# Editing a nanobody against glycine cleavage system H protein

The target is the lipoyl-binding domain of glycine cleavage system H protein from *Synechococcus* sp.

Target: IAVIGISAYAIDQLGDIVFLELPEVGSTIAIGASFGTVESVKAVEEVYAPVTGEIIERNEAALEAPEILNSDPYEQGWLLKVQ

Starting nanobody, numbered sequentially rather than by an antibody scheme: QVQLVESGGGLVQAEGSLRLSCLVSGDVIDSNSQGWYRQAPGKQREFVARIKKDGTIDYADSVRGRFTISKDNSKKTLYLQMGSLQPEDTAVYYCRLFGSSVYWGQGTQVTVSS

Folding the sequences together gives this model.
Amino acid sequence: IAVIGISAYAIDQLGDIVFLELPEVGSTIAIGASFGTVESVKAVEEVYAPVTGEIIERNEAALEAPEILNSDPYEQGWLLKVQ
Amino acid sequence: QVQLVESGGGLVQAEGSLRLSCLVSGDVIDSNSQGWYRQAPGKQREFVARIKKDGTIDYADSVRGRFTISKDNSKKTLYLQMGSLQPEDTAVYYCRLFGSSVYWGQGTQVTVSS
Repeated sequence: IAVIGISAYAIDQLGDIVFLELPEVGSTIAIGASFGTVESVKAVEEVYAPVTGEIIERNEAALEAPEILNSDPYEQGWLLKVQ
Repeated sequence: QVQLVESGGGLVQAEGSLRLSCLVSGDVIDSNSQGWYRQAPGKQREFVARIKKDGTIDYADSVRGRFTISKDNSKKTLYLQMGSLQPEDTAVYYCRLFGSSVYWGQGTQVTVSS
């Protein structure tokens, strides 16, 4: 099981995060492809898959309230778990 | 094989209007959202407007009240009606579709002269 996230440094560079899009659980992501988007008040950044795998879990708390990525980046900086 | 093709950009004077179109070709079954983004020279790409799967529409604060996003599913086309254009709206405008993958168009240039 691989845990895919966004670093605290990247979160700091983006600023206040306002929107997060991730694929549904059960979808497959492919290494090197963009699987989603992290949007801040000033920038839109795509997130890229470091591995190929099936999504078994998403950070649903971050999808509901993206600002937790800013406030708790070390605990809430993960996005997907894949197998 | 999903393709997004933007059109409708061009040169327009301040306070003018443009309507951008984004034709979606291919079968898009898993669309969670469709939207418009823009990138001005020397700046990062920014969100403009989106329609989510449940029909909810979001706008960037800088365009709220001036731009209207819409779609026509029968024509497979996403629109952005841009009114009260200002020089700060000058950018390449990109159509984006999110589903199981992220798809971007090639962009269309909008230039607003003072």

All structures and binding outcomes here are computational predictions, and none has been measured.

## Candidate 1

Ser33→Leu + Arg96→Lys + Phe98→Asp, in CDR1 and CDR3, ranks lower than the starting design, which remains the running best. The edited complex cannot be modelled reliably. Originally, Ser33 and Arg96 both bond to the target's Glu21, while Phe98 rests against its Glu21, Leu22, Pro23 and Gly36. Leucine cannot supply serine's hydrogen bond, and aspartate would bring negative charge near Glu21, so either could be responsible.

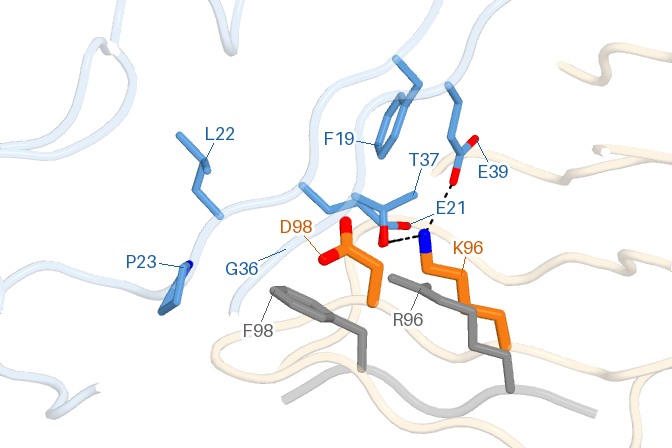
Phe98→Asp and Arg96→Lys near the target's Glu21, Pro23 and Glu39, with old side chains gray, new ones orange and target residues blue. Here and below, any dashes link polar atoms that lie close in one sampled model; the text counts only contacts that most of the models share.

## Candidate 2

Arg96→Lys alone is expected to enhance affinity and becomes the running best. Lysine keeps arginine's salt bridge to the target's Glu21 and hydrogen bond to Thr37, and adds a salt bridge to Glu39. The binder's Val102 also gains contact with Thr37. Lysine's compact charged tip may fit better between the glutamates. The loss in candidate 1 therefore probably comes from its other edits.

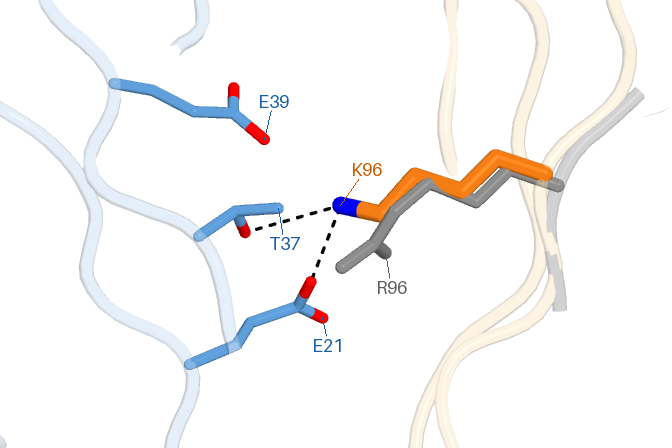
Arg96→Lys beside the target's Glu21, Thr37 and Glu39.

## Candidate 3

With Phe98→Gly + Ser101→Asn + Val102→Gln, all in CDR3, computed binding goes down, and the edits are dropped. No dependable binding arrangement emerges. In the running best, Phe98 covers the target's Glu21 to Pro23, Val102 lies against Ser34, Gly36, Thr37 and Glu46, and Ser101 only grazes Ser34. Giving up both nonpolar side chains is a plausible cause.

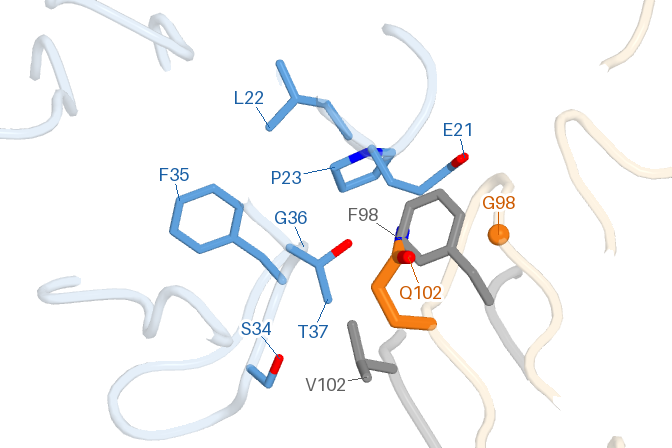
Val102→Gln and Phe98→Gly beside the target's Glu21 to Pro23 and Ser34 to Thr37.

## Candidate 4

Ser101→Ala leaves the ranking about the same and is not kept. Alanine brushes the target's Ser34 just as serine does, suggesting that the hydroxyl contributes little. The binder's framework residue Trp104 loses its close fit against the target's Glu46 without evident cost.

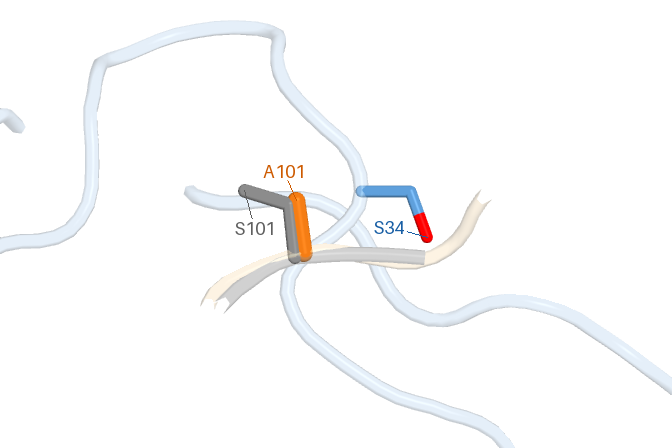
Ser101→Ala next to the target's Ser34.

## Candidate 5

Ser100→Lys, in CDR3, makes little difference to computed binding, so the running best stands. Serine skims the target's Pro23, whereas lysine finds no lasting partner. The binder's Ser101 gains a hydrogen bond to the backbone of the target's Ser34, while Trp104 again loses packing with Glu46. Even against an acidic target, extra positive charge seems to need a carboxylate within reach.

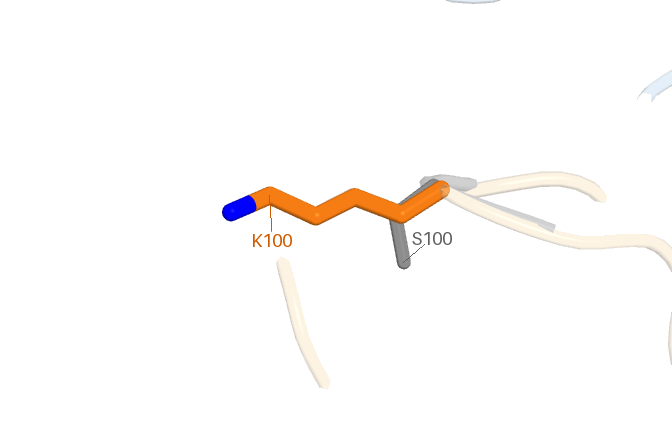
Ser100→Lys, with no target residue near enough to be drawn.

## Candidate 6

Arg50→Ile + Lys96→Gln ranks far lower and is discarded. Its placement on the target is uncertain. In the running best, CDR2's Arg50 lies against the target's Phe19 and pairs with Glu39, while Lys96 pairs with Glu21 and Glu39. Neither replacement can form a salt bridge, which probably leaves these glutamates poorly compensated, although the two effects cannot be separated.

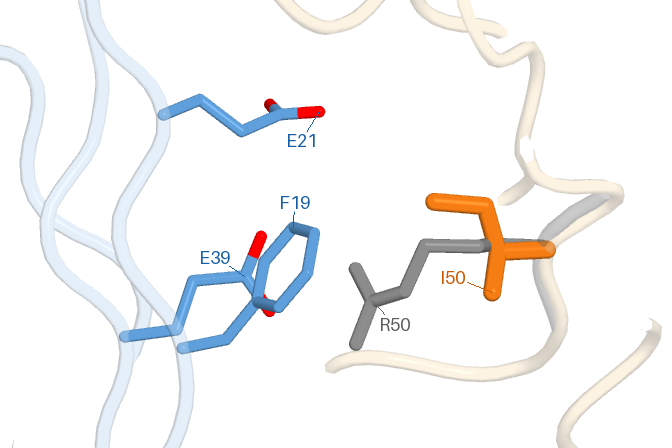
Arg50→Ile, laid onto the earlier design's pose, near the target's Phe19, Glu21 and Glu39.

## Candidate 7

Asn32→Val + Lys52→Arg + Phe98→Leu, one edit in each CDR, is expected to enhance affinity greatly and becomes the running best. Val32 lightly touches the target's Leu22, Pro23 and Glu24, where asparagine grazed only Glu24. Arg52 rests on the target's Phe19, as lysine did. Leu98 retains contact with Glu21 and Leu22 but gives up Pro23.

New salt bridges appear at unedited positions: the binder's Arg50 reaches Glu21, and its Lys53 reaches Glu24. Meanwhile, Val102 loses contact with Thr37. The smaller leucine may let the loops settle closer to the glutamates, but this candidate cannot assign credit to one edit.

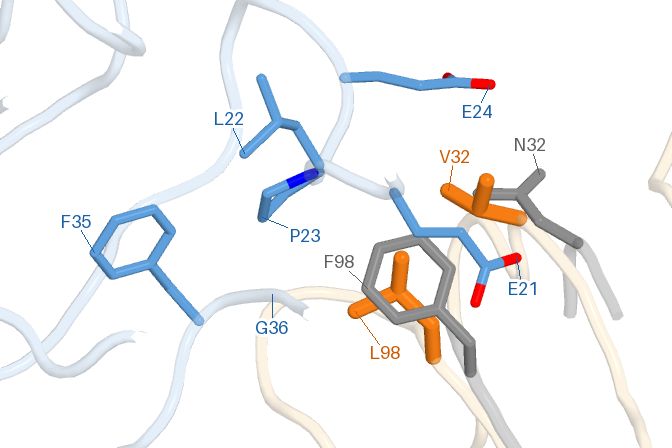
Phe98→Leu and Asn32→Val beside the target's Glu21 to Glu24, Phe35 and Gly36.

## Candidate 8

Asp30→Glu + Arg50→Lys + Ser101→Gly ranks about level with the running best and is not adopted. Lys50 preserves arginine's contact with the target's Phe19 and its salt bridges to Glu21 and Glu39, so either basic residue appears to serve. In CDR1, Glu30 still sets a negative charge near the target's Glu24, and Gly101 remains peripheral. The binder's Phe47 and Asp58 gain packing with Phe19, and Leu98 with Gly36, while Trp104 loses it with Glu46.

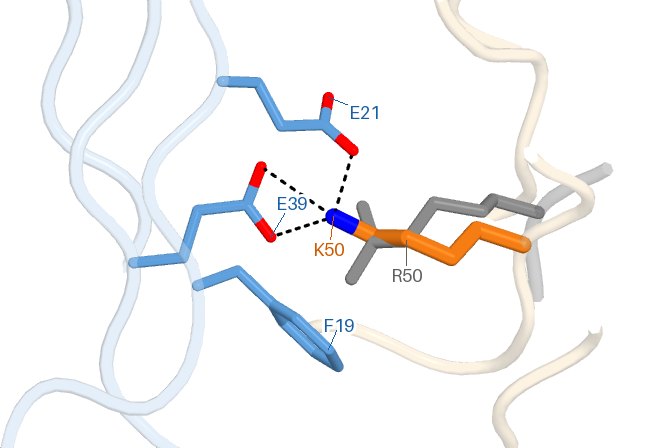
Arg50→Lys beside the target's Phe19, Glu21 and Glu39.

## Candidate 9

Arg50→Val is expected to reduce affinity sharply and is rejected. The model cannot settle on a bound position. This single edit shows how much depends on position 50: valine is uncharged and much shorter, so it cannot replace arginine's salt bridges to the target's Glu21 and Glu39, and may also fall short of Phe19.

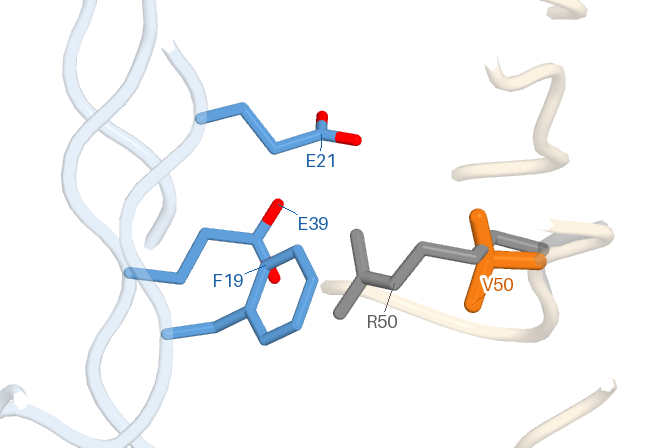
Arg50→Val, superimposed on the earlier design's pose, with the target's Phe19, Glu21 and Glu39.

## Candidate 10

Computed binding goes down steeply with Arg50→Leu + Val102→Asn, and neither edit is kept. There is no trustworthy model of the complex. Leucine might suit the target's Phe19 but offers no charge to its glutamates. Asparagine could in principle keep Val102's backbone hydrogen bond to the target's Ser34, but makes the contact with Ser34 and Gly36 more polar. Given candidate 9, losing Arg50 may be explanation enough.

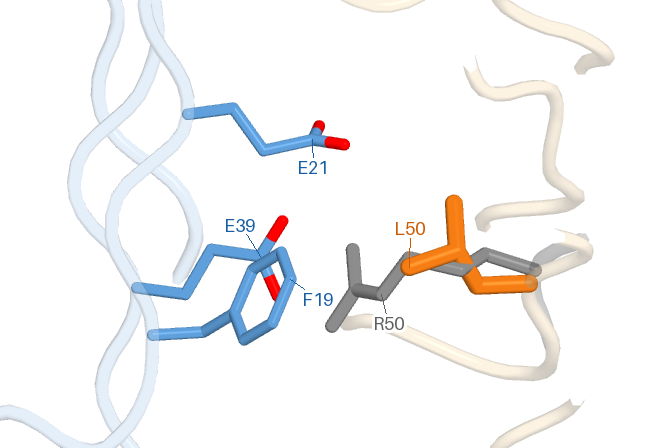
Arg50→Leu, placed in the earlier design's pose, near the target's Phe19, Glu21 and Glu39.

## Candidate 11

Lys96→Arg + Leu98→Phe + Ser101→Ala is expected to hurt considerably, leaving the running best unchanged. The docking is too uncertain to reveal new contacts. The first two edits restore starting residues in place of Lys96, which bridges the target's Glu21 and Glu39, and Leu98, which lies on Glu21 and Leu22. Since Ser101→Ala was neutral earlier, these bulkier side chains are the likelier cause.

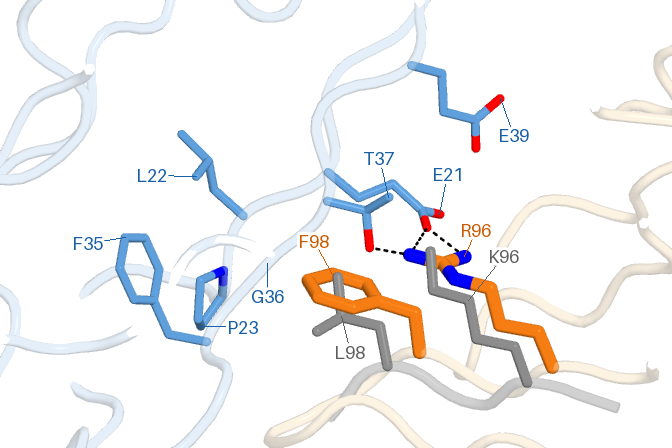
Leu98→Phe and Lys96→Arg among the target's Glu21, Leu22, Thr37 and Glu39.

## Candidate 12

Asp58→Glu + Leu98→Phe + Ser101→Ala also ranks far lower and is set aside. In CDR2, Glu58 merely brushes the target's Phe19, like aspartate, and Ala101 grazes Ser34. Phe98 covers more than leucine, adding the target's Pro23 and Gly36, and Val102 regains contact with Thr37.

However, the Arg50 salt bridge to Glu21 disappears, as do the Lys53 salt bridge to Glu24 and Val102's backbone bond to Ser34. These are the same salt bridges that arrived with Leu98, suggesting that the ring gains local contact at the expense of polar pairing elsewhere. The accompanying edits keep this an inference.

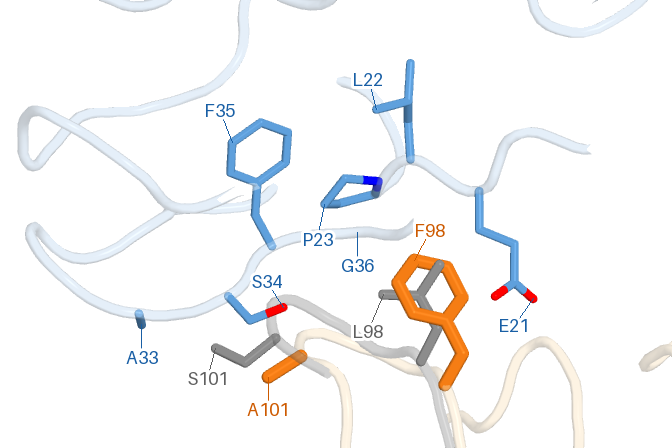
Leu98→Phe and Ser101→Ala beside the target's Glu21 to Pro23 and Ala33 to Gly36.

## Candidate 13

Arg50→Pro + Ser101→Asp is expected to reduce affinity greatly and is not carried forward. No credible complex is predicted. Proline removes the charge that pairs with the target's Glu21 and Glu39, and may distort the binder's strand. Aspartate adds negative charge where serine only skims the target's Ala33 to Phe35, but its own effect is unknown.

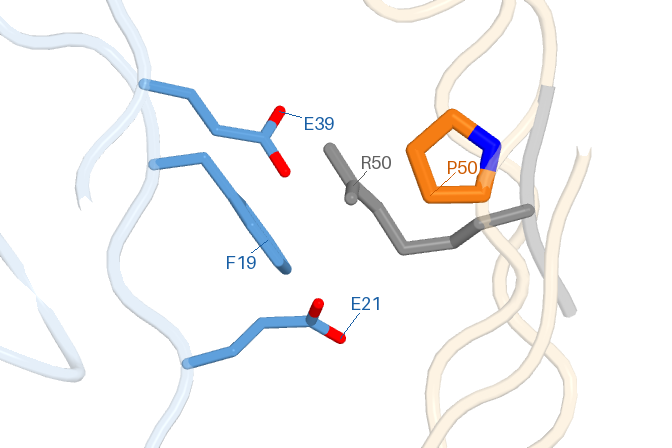
Arg50→Pro, overlaid on the earlier design's pose, with the target's Phe19, Glu21 and Glu39.

## Candidate 14

For Leu98→Tyr + Ser101→Thr, computed binding goes down markedly, and the running best holds. The binding geometry is unresolved. Tyrosine puts a large ring where leucine fits against the target's Glu21 and Leu22, echoing the phenylalanine results. Crowding there seems more likely than harm from threonine at a marginal position, though neither edit is tested alone.

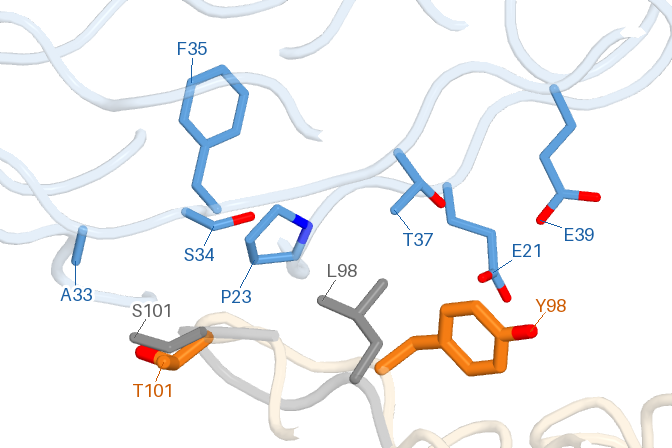
Leu98→Tyr and Ser101→Thr near the target's Glu21, Pro23, Ser34 and Phe35.

## Candidate 15

Arg50→Ser ranks far lower and is dropped. Again the nanobody cannot be placed with confidence. Serine is polar but short and neutral, so polarity alone apparently cannot replace a long, charged side chain that lies along the target's Phe19 and reaches Glu21 and Glu39.

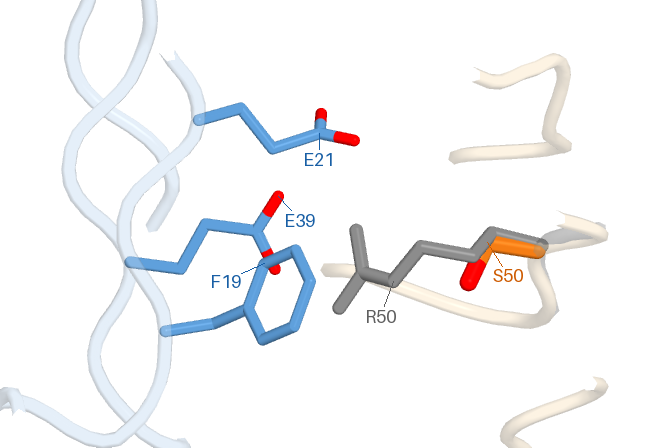
Arg50→Ser, set in the earlier design's pose, near the target's Phe19, Glu21 and Glu39.

## Candidate 16

Asp58→Phe is expected to hurt, so aspartate stays. Asp58 lightly touches the target's Phe19, but the new ring makes no stable target contact, and no aromatic pairing develops. Elsewhere, the binder's Asp30 gains a hydrogen bond to the target's Ser27. These small changes do not clearly explain the decline.

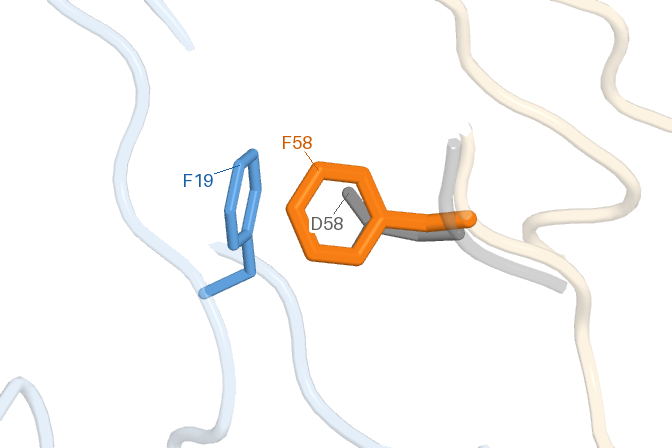
Asp58→Phe near the target's Phe19.

## Candidate 17

With Asp30→Asn + Asp54→Gly, computed binding goes up, and both edits enter the running best. Asp30 holds a negative charge near the target's Glu24, whereas neutral Asn30 lightly touches Glu24 and Ser27. Position 54, in CDR2, has no consistent target contact before or after. The binder's Lys53 now also nestles against Glu24, and framework Arg45 against the target's Val44. Reduced repulsion is a reasonable explanation, but both edits remove negative charge, so either may contribute.

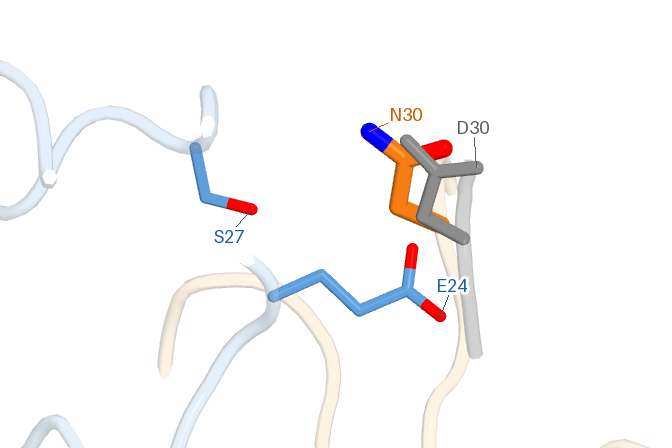
Asp30→Asn beside the target's Glu24 and Ser27.

## The final design

Candidate 17 is the best overall and ranks far higher than the start, with a confidently predicted interface. It carries Asp30→Asn + Asn32→Val + Lys52→Arg + Asp54→Gly + Arg96→Lys + Phe98→Leu.

Final sequence: QVQLVESGGGLVQAEGSLRLSCLVSGDVINSVSQGWYRQAPGKQREFVARIRKGGTIDYADSVRGRFTISKDNSKKTLYLQMGSLQPEDTAVYYCKLLGSSVYWGQGTQVTVSS

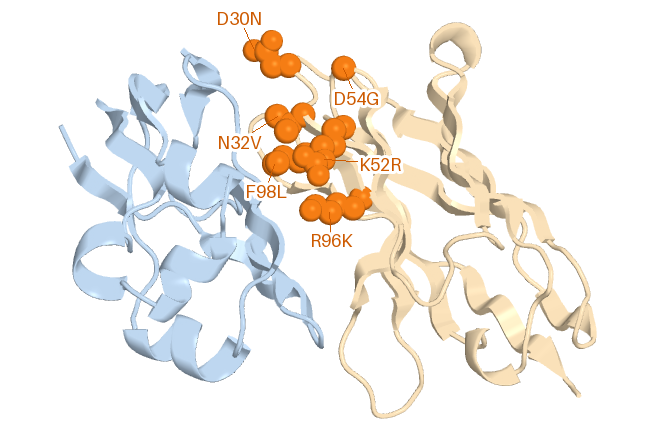
The final complex, with the target pale blue, the binder pale orange and side chains that differ from the start shown as orange spheres.

## What this target wants from a binder

The predictions favor positive charges placed precisely against the target's glutamates. Binder position 50 needs arginine or lysine to reach Glu21 and Glu39 while lying against Phe19. At 96, lysine is preferred to arginine, and in the final model it bonds to Glu21 and Thr37. Lys53 pairs with Glu24, and Ser33 adds a hydrogen bond to Glu21.

Around these charges, the favored design uses modest nonpolar side chains: Leu98 on the target's Glu21 and Leu22, Val32 on Pro23, and Val102 on Ser34 and Gly36. Arg52 also covers Phe19. The framework contributes through Tyr37 at the target's Glu39 and Val44, Gln44 at Ala43, Arg45 at Val44 and Trp104 at Glu46, although these binder positions are never edited.

The predictions argue against a neutral residue at 50 and phenylalanine at 58. Less directly, they disfavor aromatic rings at 98 and keeping the acidic pair at 30 and 54. Positions 100 and 101 tolerate some change but show no predicted gain.